Side-chain edits in a minibinder against a bacterial DUF5615 domain-containing protein

The target, a DUF5615 domain-containing protein: MRLLIDMNLSPKWADFLEGAGYEATHWSKLGAPDATDPELMTFATSHGYVIITHDLFGAILAATQGMGPSVVQVRADDLDPAAIGPQIVAALHQAGQALTEGALVTVDPARSRITLLPINREISGNANAHTGELPASFNED

The starting design, a 93-residue minibinder: SEEIRKRKLEETMKDLKDRLSDRVEEYVRLKQKYPDKKEILESIAPKMIKMYKNLAKAKEAFKKGDYEKTIEYLKKANKLLKEIVELAKEVRQ

Here is the predicted structure of the unmutated complex.
Amino acid sequence: MRLLIDMNLSPKWADFLEGAGYEATHWSKLGAPDATDPELMTFATSHGYVIITHDLFGAILAATQGMGPSVVQVRADDLDPAAIGPQIVAALHQAGQALTEGALVTVDPARSRITLLPINREISGNANAHTGELPASFNED
Amino acid sequence: SEEIRKRKLEETMKDLKDRLSDRVEEYVRLKQKYPDKKEILESIAPKMIKMYKNLAKAKEAFKKGDYEKTIEYLKKANKLLKEIVELAKEVRQ
Repeated sequence: MRLLIDMNLSPKWADFLEGAGYEATHWSKLGAPDATDPELMTFATSHGYVIITHDLFGAILAATQGMGPSVVQVRADDLDPAAIGPQIVAALHQAGQALTEGALVTVDPARSRITLLPINREISGNANAHTGELPASFNED
Repeated sequence: SEEIRKRKLEETMKDLKDRLSDRVEEYVRLKQKYPDKKEILESIAPKMIKMYKNLAKAKEAFKKGDYEKTIEYLKKANKLLKEIVELAKEVRQ
């Protein structure tokens, strides 16, 4: 399981998660800092990453389309690893293999809640994810 | 004051984002619990996407200091939230 940390989270998350035993990389080391959300999602799918993010885009795509990478959505005001890192590690541990099979995991430290929501998606690691555009419903005006 | 107006808009954007997060989690659960309500559920999905887009536009307008546009996008997002809530109730019936 490989972790991709979105631009909306500090690069310190990569070091923290590596110290916890996970392969983790911040997007700033992989691609353009102005990459669009669809570009990030396509990259993550193509390279077998689970996305860790504060934003809703990935969570909505995972929930509505059943396609794209697994997502760990951080629902917290304080996004420093020192504040919420243990809860993120606990969520990764609790989710286990589900994140490689397709899942939306939400972490809400204020409610002391970790929610694991399996999504039914093809596990084959679609090599054409780069050519697979967002579903038509996402491009609705 | 202008500082109070900015704070209220920030609070509204945060509240609507949080409510959308709740609706996304609910949507996944409804899909699992009510597989026979696929048609209604499929009508919710584009509304969540559109609500997200309006919140993104509101945030962009807010950063530019265009508070009138910010309010317009937030009103559109809130209308979509109400529609999503009503459709979710229909799924449960």

The site includes a largely nonpolar helical stretch of the target (Leu56, Phe57, Ala59, Ile60, Ala63, Thr64), along with Leu117, Phe138 and the charged Asp37, Asp55 and Arg75. The binder meets it with its first two helices. None of these binders has been made or assayed, so all structures and outcomes are computed. Each mutant is built from and compared with the working design, meaning the best one so far.

K17R with A45L is expected to hurt. In the first helix, binder Lys17 rests against target Leu56, whereas arginine hydrogen bonds to target His54. In the second, leucine at 45 touches target Thr64 just as alanine does. Binder Tyr27 and Lys53 lose contacts elsewhere, hinting at a shifted fit that cannot be assigned to either edit.

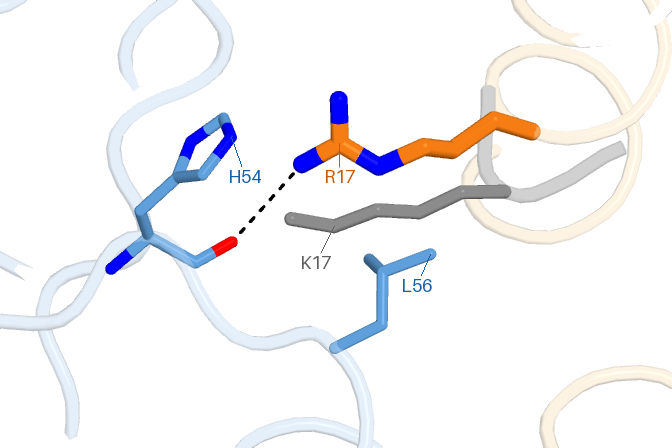
K17R beside target His54 and Leu56, with the old side chain gray, the new one orange and target residues blue. These views use one predicted model apiece and draw its polar contacts as dashes; only those that persist from model to model count as bonds in the text.

The calculation disfavors D18K with Y52W. Binder Asp18 forms a salt bridge with target Arg75, while lysine puts a positive charge near both that residue and target Arg111. Binder Tyr52 hydrogen bonds to target Asp37 and Asp55, and tryptophan keeps only the bond to Asp55. Charge repulsion and the missing bond could both contribute.

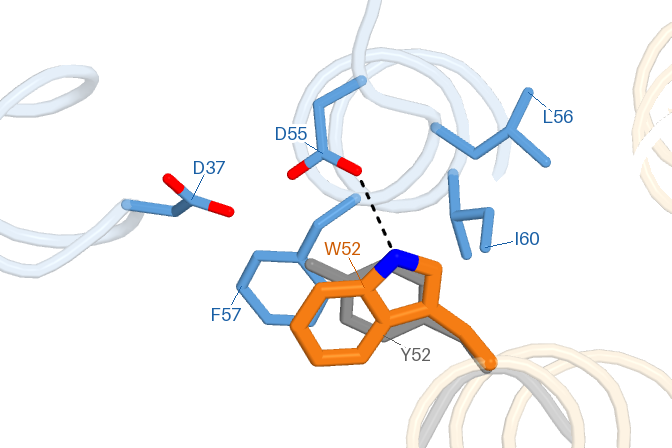
Y52W among target Asp37, Asp55, Leu56, Phe57 and Ile60.

Pairing K17Q with Y52F is expected to reduce affinity. Binder Gln17 only grazes target Leu56. Phenylalanine at 52 keeps the ring against target Leu56, Phe57 and Ile60, but has no hydroxyl to offer the two aspartates. That may leave their carboxylates less well satisfied, though the edit at 17 could share the blame.

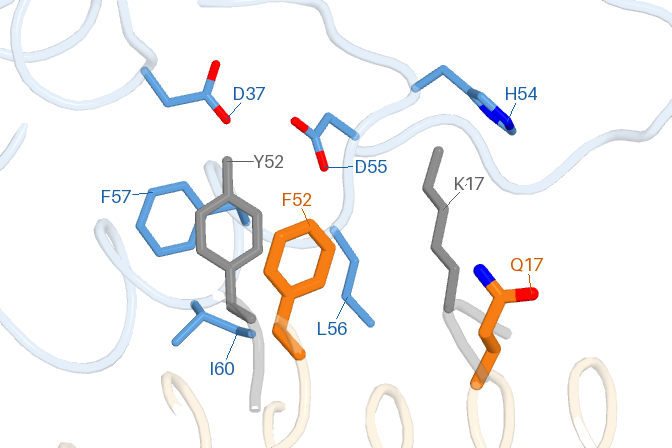
Y52F and K17Q with target Asp37, His54, Asp55 and Leu56.

The mutant with V24F and V28F is strongly disfavored by the calculation. Binder Val24 sits against target Ala59 and Ile60, and binder Val28 against target Ala63 and Leu117. With both enlarged, the binder cannot be placed reliably. The helices probably approach too closely here to admit two rings.

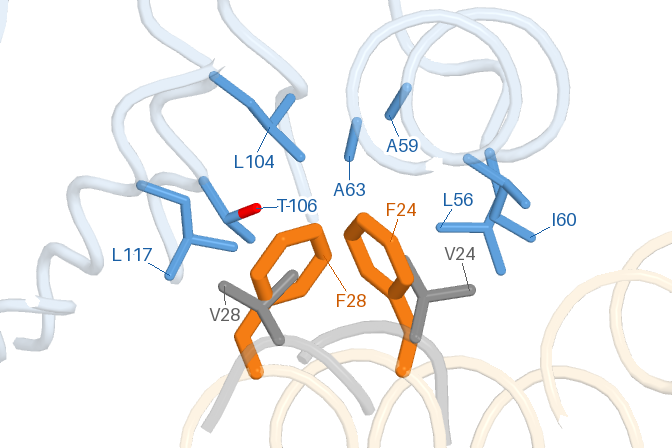
V24F and V28F with target Ala59, Ile60, Ala63 and Leu117.

E10K with D18N is expected to leave affinity about the same, so the starting sequence remains the working design. Binder position 10 has no lasting contact with the target in either form. Asparagine at 18 gives up the salt bridge to target Arg75, while binder Ser21 gains a hydrogen bond to that arginine. The bridge from 18 therefore looks dispensable.

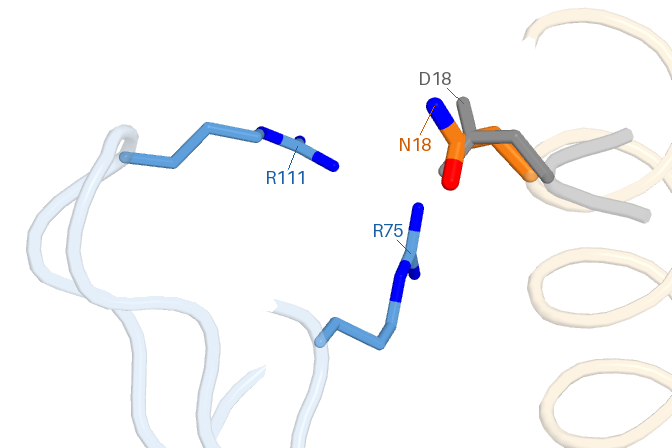
D18N near target Arg75 and Arg111.

V24I with Y27F is expected to help, and this mutant becomes the working design. Binder Ile24 keeps valine's contacts with target Ala59 and Ile60, and its extra carbon brings target Leu56 within reach. Binder Phe27 lies over target Ala63 and Thor64 as tyrosine does. Fuller nonpolar packing at 24 is a plausible explanation, but the two edits are not separated.

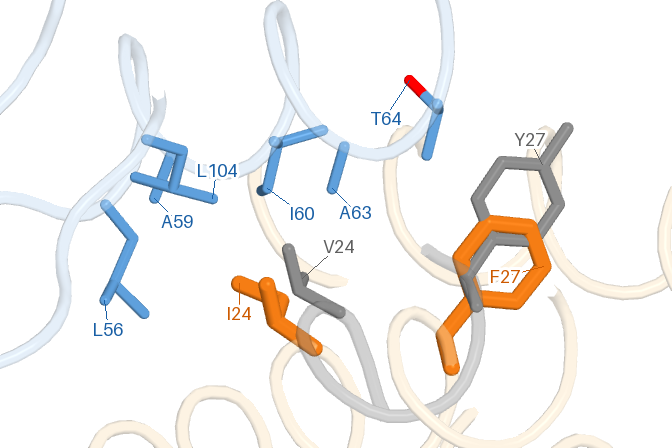
V24I and Y27F against target Leu56, Ala59, Ile60, Ala63 and Thor64.

Together, K14H, E25R and Q32S are expected to reduce affinity sharply. Binder Lys14 and Glu25 form salt bridges with target Asp77 and Arg75, respectively. Histidine hardly reaches the aspartate, and the new arginine, though it touches target Thr115 and Leu117, brings a like charge close to Arg75. Binder position 32 has no stable contact before or after, so the damage is probably electrostatic.

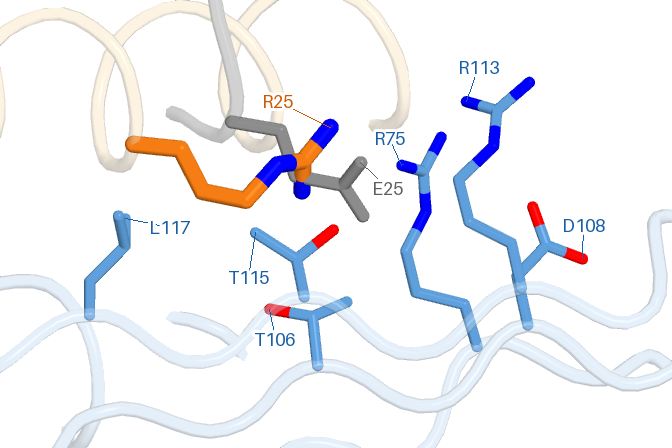
E25R with target Arg75, Thr106, Thr115 and Leu117.

D22L with F27L is disfavored by the calculation. Binder Asp22 is another salt-bridge partner of target Arg75, and leucine there finds nothing steady to touch. Binder Asp18 and Ser21 also lose contacts with that arginine. Leucine at 27 still covers target Ala63 and Thor64, which points toward position 22 as the cause without proving it.

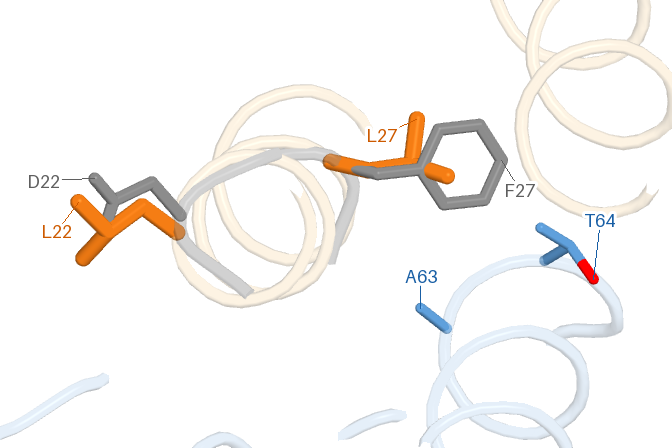
F27L and D22L with target Ala63 and Thor64, the old binder superimposed on the new pose.

Combining S21G with I24V is expected to hurt. Binder Ser21 leans on target Arg75, which glycine scarcely brushes, and the return to valine at 24 removes that position's contact with target Leu56. This fits the idea that isoleucine fills useful space, although glycine also tends to destabilize a helix.

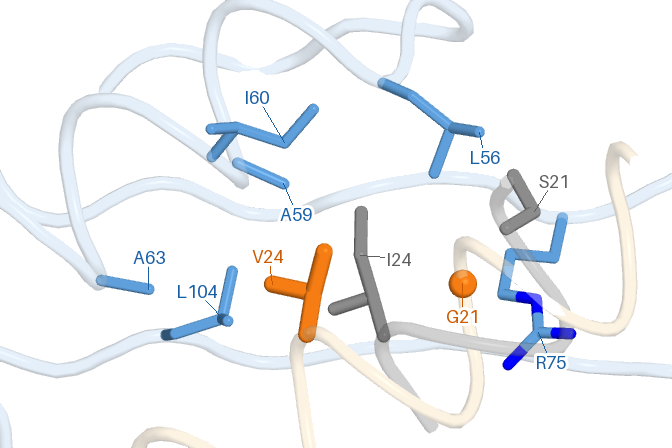
I24V and S21G with target Leu56, Ala59, Ile60 and Arg75.

The mutant carrying D18E and Y52F is expected to have reduced affinity. Binder Glu18 keeps a backbone hydrogen bond to target Arg75 and adds a salt bridge to target Arg111. Binder Phe52 keeps the ring contacts but forfeits the hydrogen bonds to target Asp37 and Asp55. Y52F has now been disfavored alongside two different edits, suggesting that the hydroxyl matters.

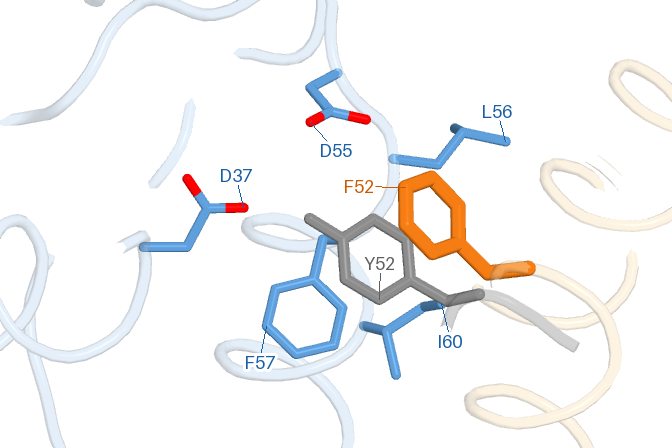
Y52F beside target Asp37, Asp55, Leu56, Phe57 and Ile60.

The calculation heavily disfavors I24Y, F27Q and A45H together. In the working design, these binder positions cover target Leu56, Ala59, Ile60, Ala63 and Thor64. The mutant has no trustworthy bound arrangement, so its contacts cannot explain the result. Added bulk and polarity on a close, mostly nonpolar surface is a reasonable guess.

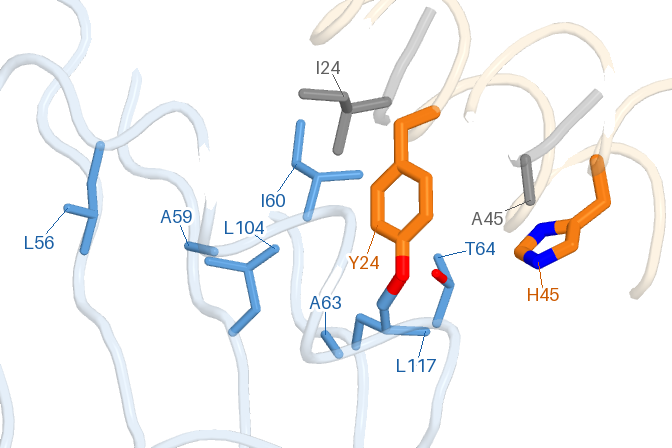
I24Y and A45H with target Leu56, Ala59, Ile60, Ala63 and Thor64.

I24Y with Y52L is expected to hurt badly. Binder Ile24 and Tyr52 both bear on target Leu56 and Ile60, from different helices, and replacing them leaves the docking uncertain. Every mutant with an aromatic residue at 24 behaves this way, which suggests a size limit, though each carries other edits. Here leucine also removes the ring and hydroxyl at 52.

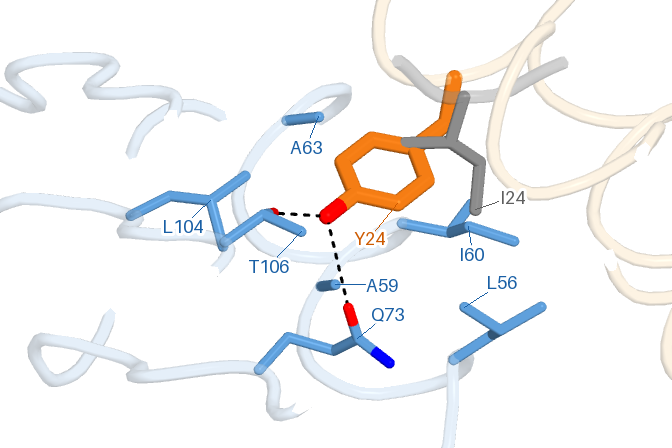
I24Y with target Leu56, Ala59, Ile60 and Ala63.

K17R with I49F is expected to enhance affinity, and both edits enter the working design. In the second helix, binder Ile49 touches only target Phe138, whereas phenylalanine also reaches target Phe57, Ile60 and Leu61. At binder position 17, lysine and arginine both engage target His54 and Leu56 in this background. The ring is the likelier source of the gain, apparently filling a hydrophobic recess that isoleucine leaves open.

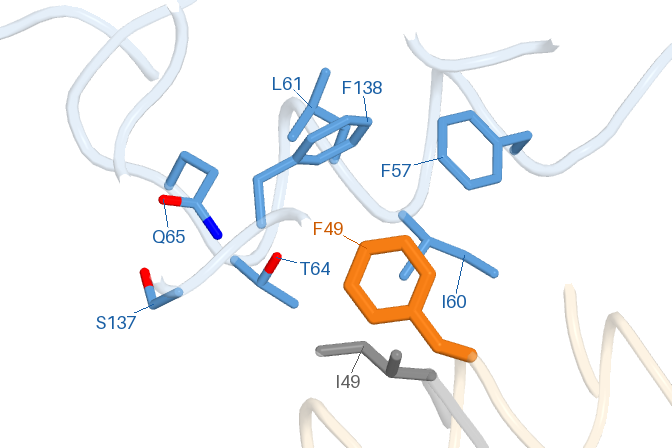
I49F among target Phe57, Ile60, Leu61 and Phe138.

A large drop in affinity is expected from K31N with Y52K. Binder Lys31 hydrogen bonds to the backbone of target Ala63, while the shorter asparagine merely touches that residue. Lysine at 52 gains a salt bridge to target Asp55 but loses target Asp37, Leu56 and Ile60. A complementary charge seems a poor substitute for a ring that serves both polar and nonpolar neighbors.

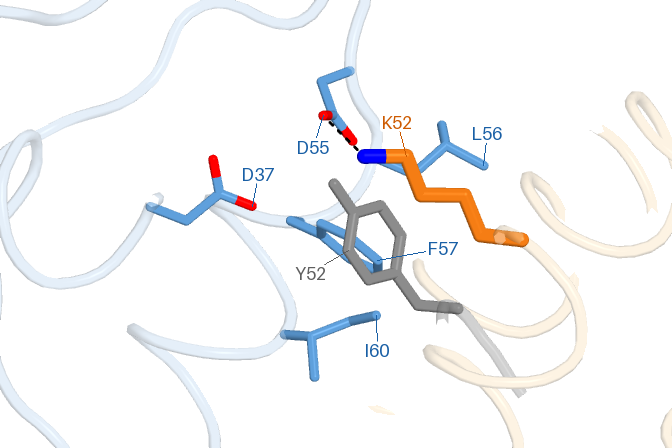
Y52K with target Asp37, Asp55, Leu56, Phe57 and Ile60.

A45L with Y52Q is strongly disfavored by the calculation. Binder Leu45 finds no partner beyond target Thr64. Glutamine at 52 still hydrogen bonds to target Asp55 and touches the nearby hydrophobic residues, but misses target Asp37 and lacks a broad aromatic face. Binder Glu25 and Arg29 lose contacts too, so either edit may be disturbing the wider fit.

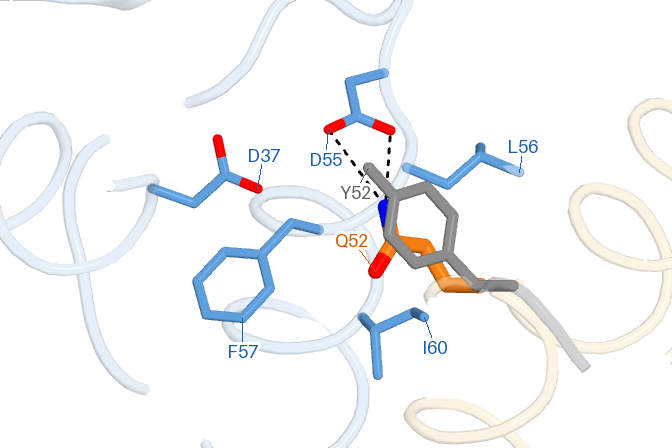
Y52Q next to target Asp37, Asp55, Leu56, Phe57 and Ile60.

R29V with F49I is expected to reduce affinity. Valine at 29 nearly loses the contact that binder Arg29 makes with target Leu117. Isoleucine at 49 only skims target Phe57 and Ile60 and no longer meets target Leu61 or Phe138, while binder Tyr52 loses its bond to target Asp37. Since binder Arg17 is still present, this supports the ring at 49 as the useful part of the earlier pair, with R29V as a caveat.

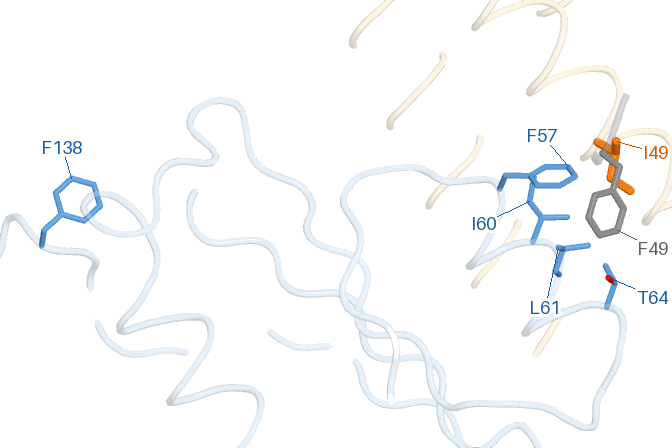
F49I with target Phe57, Ile60, Leu61 and Phe138.

The calculation favors R17K, D18N and E25I together, and all three are kept. Binder Lys17 retains contact with target His54 and Leu56. Binder positions 18 and 25 both surrender salt bridges to target Arg75, although Asn18 still rests against it and binder Asp22 still pairs with it. Isoleucine at 25 lies across target Thr106, Thr115 and Leu117, a strand surface whose methyl groups suit a branched hydrocarbon. D18N was part of a neutral mutant earlier, so E25I is the likeliest contributor, though it is not isolated.

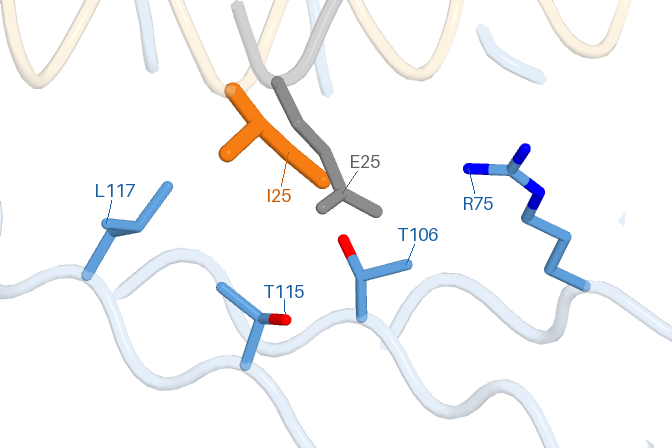
E25I with target Arg75, Thr106, Thr115 and Leu117.

That mutant is the best design overall, and the calculation favors it by a wide margin over the start. It carries D18N, V24I, E25I, Y27F and I49F, and its sequence is: SEEIRKRKLEETMKDLKNRLSDRIIEFVRLKQKYPDKKEILESIAPKMFKMYKNLAKAKEAFKKGDYEKTIEYLKKANKLLKEIVELAKEVRQ

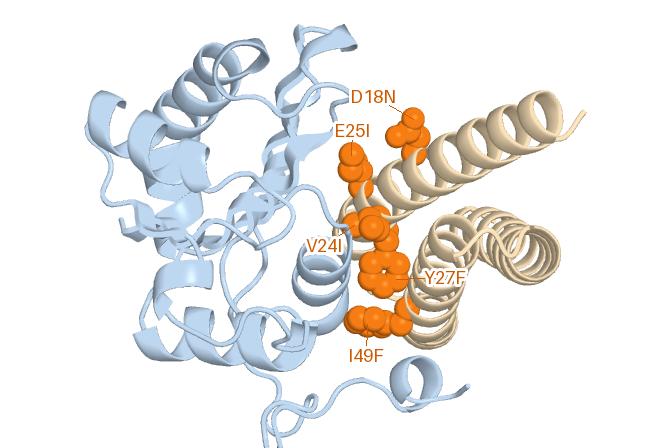
The whole final complex, with the target pale blue, the binder pale orange and side chains that differ from the start as orange spheres.

For this target, the predictions favor hydrophobic side chains sized to each spot. On the binder's first helix, that means isoleucine at 24 against target Leu56, Ala59 and Ile60, isoleucine at 25 on the strands, and phenylalanine at 27 and valine at 28 around target Ala63. On the second helix, it means phenylalanine at 49 between target Phe57 and Phe138, and tyrosine at 52, whose ring covers nonpolar surface while its hydroxyl reaches target Asp37 and Asp55.

Around that core, the favored designs keep binder Lys14 opposite target Asp77, binder Ser21 and Asp22 at target Arg75, and binder Lys31 at the backbone of target Ala63. Acids at 18 and 25 appear unnecessary. With the caution that every edit comes in combination, the predictions argue against aromatic bulk at 24 and perhaps 28, larger residues at 45, positive charge at 18 or 25 near target Arg75, and replacing binder Tyr52.